# Editing a nanobody against a Chlamydiia SUI1 domain-containing protein

Target, the SUI1 domain-containing protein from Chlamydiia: MPFTIGGDWVPGEPEGKEKDIIKHSRPVKVRKEKRRGSFVTVVLNLRCDDDEIKNLATELKRACACGGTVKERIIEVQGDKVDQVRKVLQSKGIKAQ

Starting nanobody, numbered sequentially along the chain: QVQLQESGGGLVQAGGSLRLSCAASGRIFSLALVGWFRQAPGKEREFVAAINLLVGITKYVDSVKGRFTISRDNSKNTVYLEMNSLKPEDTAVYYCGASENGNIDNIGVNSYAYWGQGTQVTVSS

Predicted complex (target, then binder):
Amino acid sequence: MPFTIGGDWVPGEPEGKEKDIIKHSRPVKVRKEKRRGSFVTVVLNLRCDDDEIKNLATELKRACACGGTVKERIIEVQGDKVDQVRKVLQSKGIKAQ
Amino acid sequence: QVQLQESGGGLVQAGGSLRLSCAASGRIFSLALVGWFRQAPGKEREFVAAINLLVGITKYVDSVKGRFTISRDNSKNTVYLEMNSLKPEDTAVYYCGASENGNIDNIGVNSYAYWGQGTQVTVSS
Repeated sequence: MPFTIGGDWVPGEPEGKEKDIIKHSRPVKVRKEKRRGSFVTVVLNLRCDDDEIKNLATELKRACACGGTVKERIIEVQGDKVDQVRKVLQSKGIKAQ
Repeated sequence: QVQLQESGGGLVQAGGSLRLSCAASGRIFSLALVGWFRQAPGKEREFVAAINLLVGITKYVDSVKGRFTISRDNSKNTVYLEMNSLKPEDTAVYYCGASENGNIDNIGVNSYAYWGQGTQVTVSS
């Protein structure tokens, strides 16, 4: 949504509140979690939209050759796949901790 | 398996504005970066601007900062280049490129695997 400030056009997507939220958001995190004697790898704090999260999840499952799911904007993949997940995120330009 | 089509070029007087569109189709869900490039006659294709589709960060060549804005629509199928305060030196064929690698510092043509056919922008004095 373009808008004008002081008579000058300022281009872009929805601005102000969204950009402030992005500045205050927690970094994307990748960590393993133990589940009933096995591991999952989770990706937290993604700020892209729900369709992009689903697409990223699909790509992660393919790259890790494993199952996985999306639950409330958290991507879970089966197993201890932290390194593989970080590599995919980095290739997509997503900095993760 | 990704097709890109630019549109919105044309003839405009110096100081004018144009908005270019880059429409993507095919297997676009793996794309992470879209860039605009331009090529004037007798010159190499040069970087203008890029946007990461997942985190929304942008990069511009210095000569267009403050005048050009790259953005995307809500569907993520179309990326725009809004060009304001156009100068004759902006005259070129403008190309959009796309990459599955999202590194915003990818400013070289070899970083982009998919290309449109280009749209002519001509800025007259």

All structures and binding outcomes here come from prediction, and none has been measured.

## S30K/N101Q/G102D

S30K/N101Q/G102D is computed to be strongly unfavorable against the starting design. Originally, binder S30 in CDR1 makes a backbone hydrogen bond to target K92, while in CDR3, N101 grazes target S91 and G102 bonds to it backbone to backbone. The mutant cannot be placed reliably, and no one edit can be blamed.

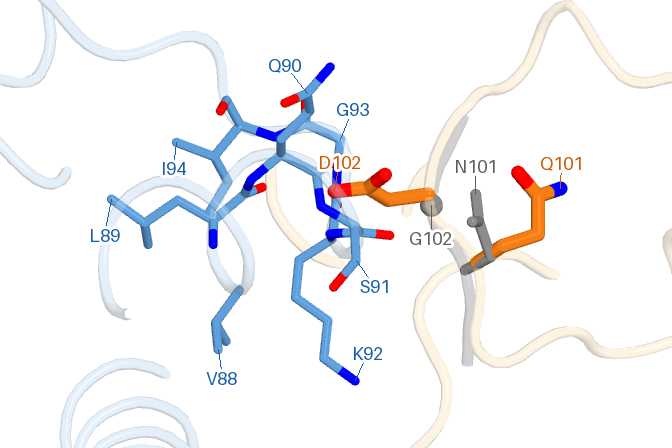
G102D and N101Q overlaid on the earlier pose near target S91 and K92, with old side chains gray, new ones orange and target residues blue. Here and below, any dashes link polar atoms that lie close in one sampled model; the text counts only contacts that most of the models share.

## N101K

N101K is computed to be favorable and becomes the current lead. The pose shifts, but lysine, like asparagine, only brushes target S91. Positive charge may suit a site rich in acidic residues, although no new salt bridge supports that reading.

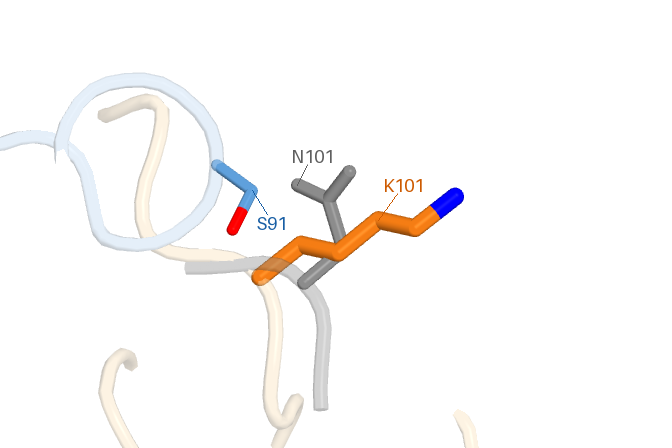
N101K beside target S91.

## L54K

In CDR2, L54K comes out strongly unfavorable in the computation. The leucine rests against target E52, K92 and I94, and with lysine no dependable pose emerges. A charge is probably hard to accommodate between the target's hydrophobic I94 and positive K92.

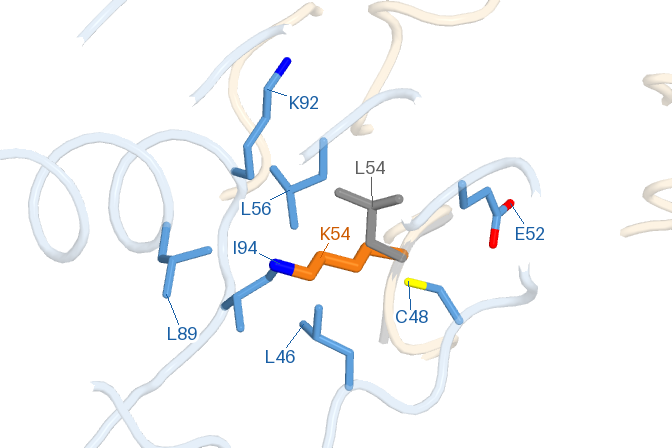
L54K overlaid on the earlier pose, among target E52, L56, K92 and I94.

## F29W

The computed effect of F29W is strongly unfavorable. Both rings lie against target N55 from this CDR1 position, so the contacts alone do not explain the loss. The binder does shift, perhaps to make room for the larger indole.

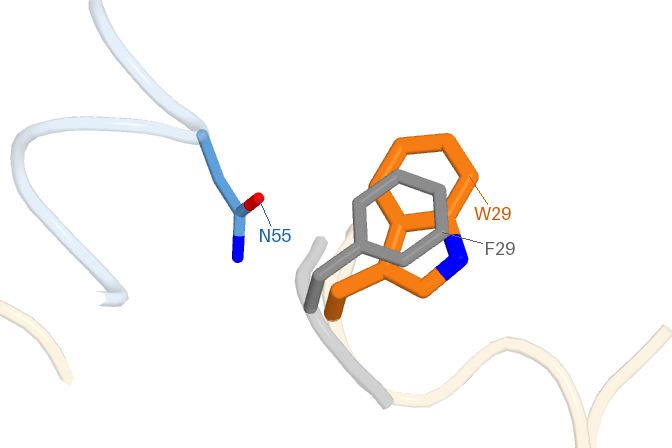
F29W with target N55.

## G102N

G102N is computed to be highly unfavorable. Glycine's main chain bonds to that of target S91, whereas the mutant has no trustworthy pose. Such a close approach may leave no room for a side chain, or may require backbone angles that glycine adopts most easily.

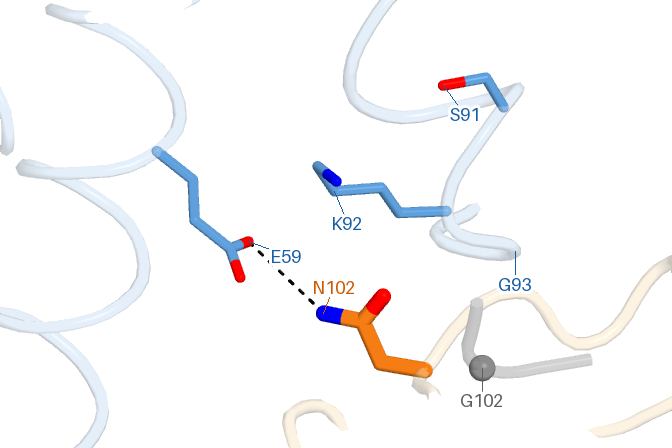
G102N with target E59, S91, K92 and G93.

## F29P

For F29P, the prediction is unfavorable. Proline gives up the ring's contact with target N55 and finds no lasting replacement. As the pose moves, binder K76 loses its salt bridge to target D49, and binder E100 approaches the like-charged target E59, so the cost seems to spread beyond CDR1.

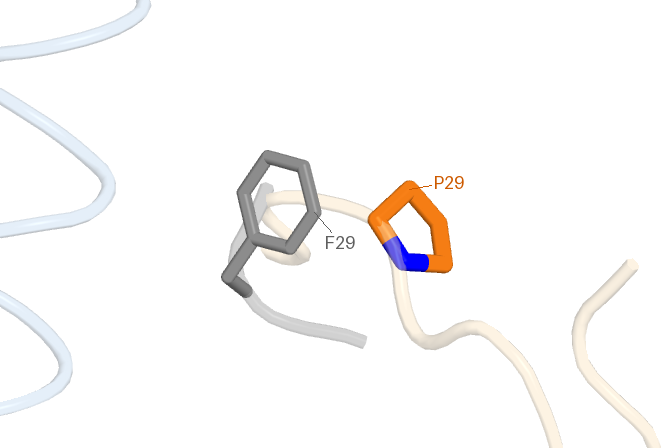
F29P, with the old binder overlaid on the new pose and no target residue near enough to draw.

## K101D

Reversing a charge with K101D is computed to be strongly unfavorable. The lysine merely skims target S91, yet aspartate leaves the complex without a reliable pose. Lysine beats asparagine and aspartate falls far behind lysine, which suggests an electrostatic preference acting beyond direct contact.

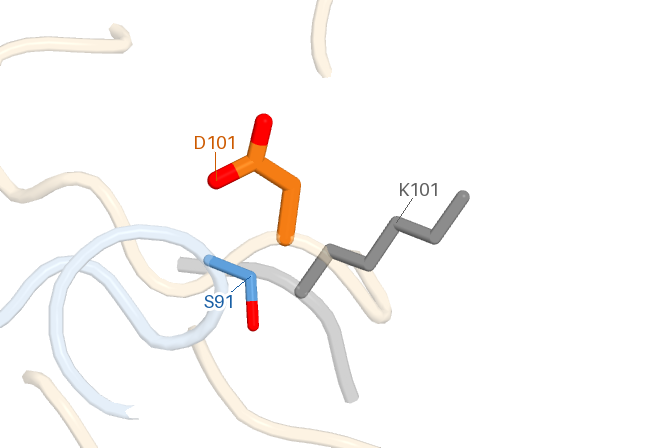
K101D beside target S91.

## N52L

N52L is predicted to be very unfavorable. This CDR2 asparagine hydrogen-bonds to the backbone of target K92. Leucine is similar in size but lacks the amide, a likely reason the mutant cannot be docked convincingly.

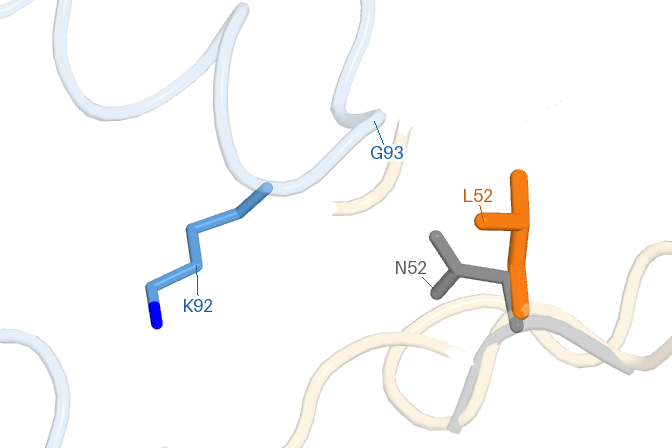
N52L overlaid on the earlier pose, near target K92 and G93.

## N52W/V55Y/G102W

Together, N52W/V55Y/G102W are computed to be strongly unfavorable. In the current lead, N52 and G102 bond to the target backbone at K92 and S91, and binder V55 leans on target I94. No credible pose remains with the aromatics in place. Crowding is plausible, though their separate effects are unresolved.

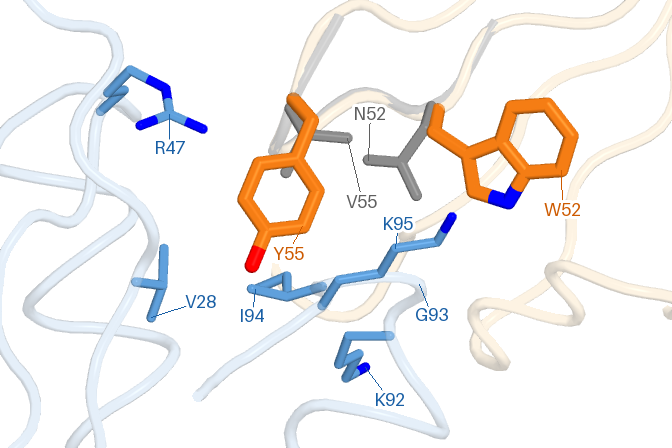
V55Y and N52W overlaid on the earlier pose, near target K92, G93, I94 and K95.

## N52V

With N52V, the computed result is strongly unfavorable. Valine's side chain cannot replace the hydrogen bond to the target K92 backbone, and the binder's placement becomes uncertain. Since leucine fares similarly, the missing polar group looks more important than the shape of its replacement.

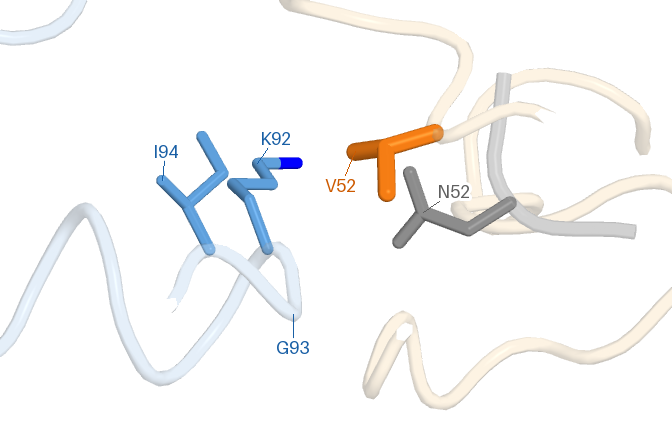
N52V with target K92, G93 and I94.

## F29Y

F29Y is computed to be unfavorable. Tyrosine keeps phenylalanine's contact with target N55, in a shifted pose. The contacts offer no clear cause, but a hydroxyl costs less than tryptophan's extra ring, consistent with limited room here.

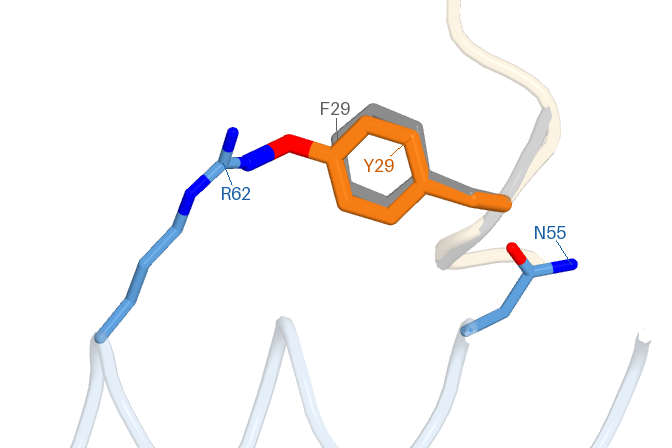
F29Y near target N55 and R62, with the old binder overlaid on the new pose.

## G56R/I57T/E100D

G56R/I57T/E100D is computed to be favorable, and these edits join N101K in the current lead. The pose adjusts, and where binder G56 had no persistent contact, arginine forms a salt bridge with target E52. Binder position 57 has no stable partner before or after, and D100 keeps the backbone hydrogen bond that E100 made to target K92. The salt bridge is the most visible change, but no mutant isolates its contribution.

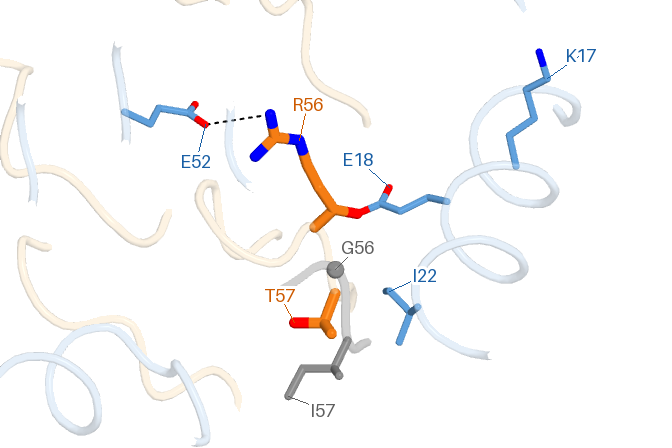
G56R and I57T with target K17, E18, I22 and E52.

## N52D/V55K/G102S

The computation rates N52D/V55K/G102S strongly unfavorable. These edits alter the binder residues that bond to the backbone of target K92 and S91, and put a charge where valine met target I94. Any of them could account for the lack of a well-defined pose.

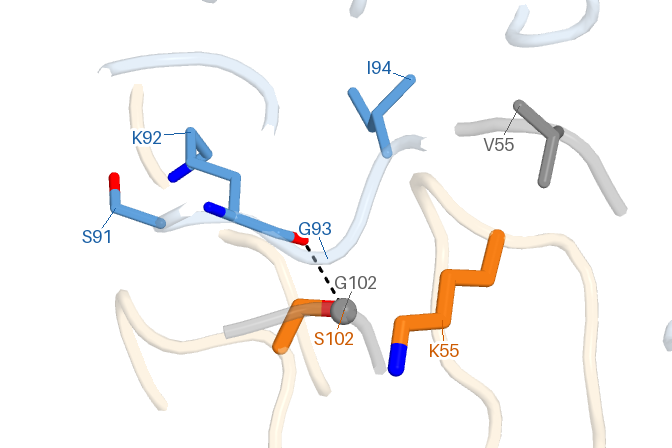
G102S and V55K with target S91, K92, G93 and I94.

## V55T

V55T is computed to be roughly neutral, and the current lead keeps valine. Threonine still sits against target I94, though the pose moves. Its similar branched shape apparently serves this contact, hydroxyl and all.

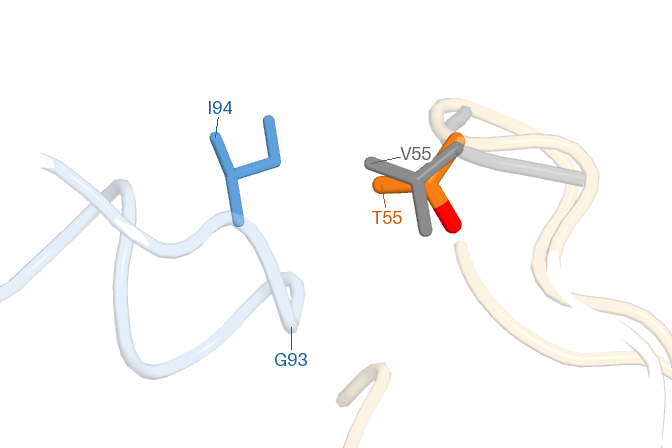
V55T beside target G93 and I94.

## L54P

L54P has a strongly unfavorable computed effect. Proline retains the contact with target I94 but loses those with target E52 and K92. Elsewhere, binder F29 reaches target R62 and binder R56 forms a salt bridge with target D49, without making up the loss. Proline probably fills the space poorly and may also distort CDR2.

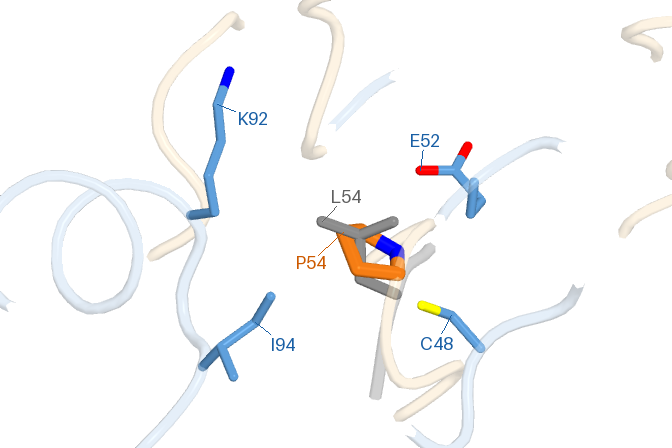
L54P among target C48, E52, K92 and I94.

## L53N

L53N is computed to be highly unfavorable. Either side chain makes only glancing contact with target E52, but the surroundings rearrange. Binder F29 trades target N55 for E52, binder L54 meets target C48, and binder R72 gains a salt bridge to target D49. The leucine at 53 may therefore help hold the binder's loops in position.

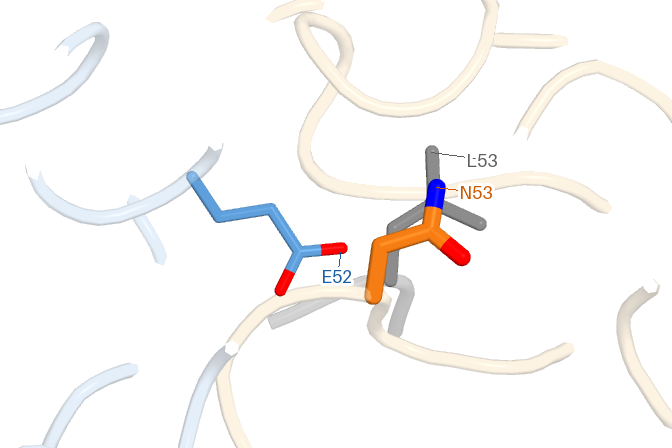
L53N beside target E52.

## G102Y

The prediction for G102Y is strongly unfavorable. A bulky ring replaces the glycine that pairs with the backbone of target S91, and no reliable complex results. As with asparagine, the simplest inference is that this close approach tolerates side chains badly.

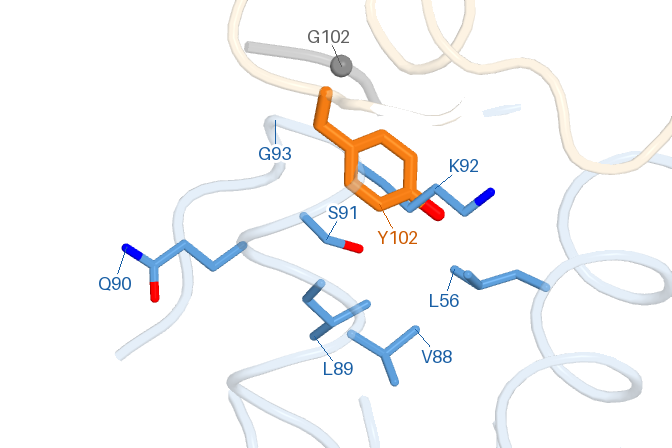
G102Y overlaid on the earlier pose, near target V88, S91, K92 and G93.

## L54Y

L54Y is computed to be favorable and enters the current lead. Tyrosine preserves leucine's contacts with target E52, K92 and I94 and extends to target C48 and L56. In the shifted pose, binder F29 also settles against target T58, E59 and R62. A large, uncharged ring seems to fill this partly hydrophobic patch more fully than leucine, without lysine's charge or proline's short reach.

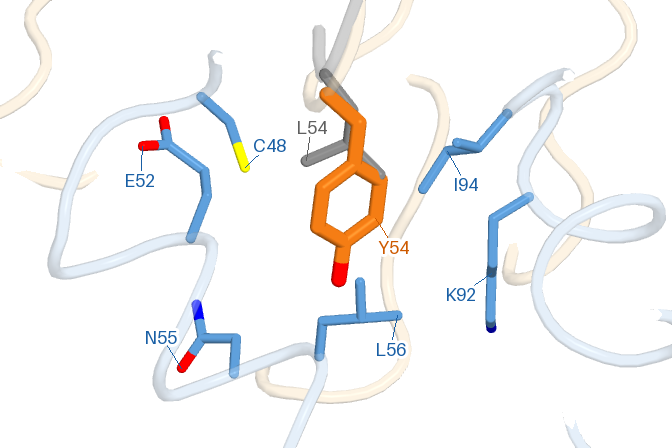
L54Y among target C48, E52, L56, K92 and I94.

## L54Y/G56R/I57T/E100D/N101K

The best design overall carries L54Y/G56R/I57T/E100D/N101K. It is computed to be far more favorable than the start, with a confidently predicted interface.

Its sequence is: QVQLQESGGGLVQAGGSLRLSCAASGRIFSLALVGWFRQAPGKEREFVAAINLYVRTTKYVDSVKGRFTISRDNSKNTVYLEMNSLKPEDTAVYYCGASDKGNIDNIGVNSYAYWGQGTQVTVSS

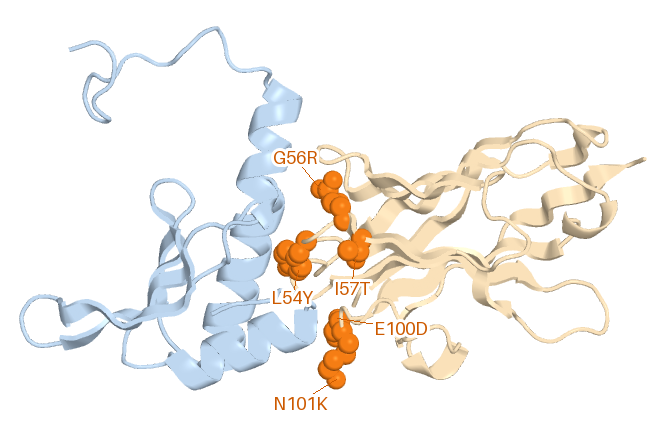
The whole final complex, with the target pale blue, the binder pale orange and side chains that differ from the start as orange spheres.

## What the target wants from a binder

The predictions favor close hydrogen bonding around target S91 and K92. Binder S30 and D100 make backbone hydrogen bonds to that lysine, and binder A32 lies against it. The binder does best with asparagine at 52 and glycine at 102, as every mutant replacing either is strongly unfavorable.

Packing comes chiefly from binder positions 54, 29 and 55. Tyrosine is preferred at 54, facing target C48, L56 and I94. Phenylalanine is preferred at 29, along the target helix from N55 to R62, and a small branched residue, valine or threonine, suits 55.

Positive charge appears useful in particular places. Binder R56 and framework R72 both pair with target E52, although R56 is only tested alongside other edits, and lysine is the best residue tried at binder position 101.

In the binder, the predictions argue against lysine or proline at 54, aliphatic replacements at 52, side chains at 102, aspartate at 101, and proline or larger aromatics at 29. They also favor leucine over asparagine at 53, even though that position hardly meets the target.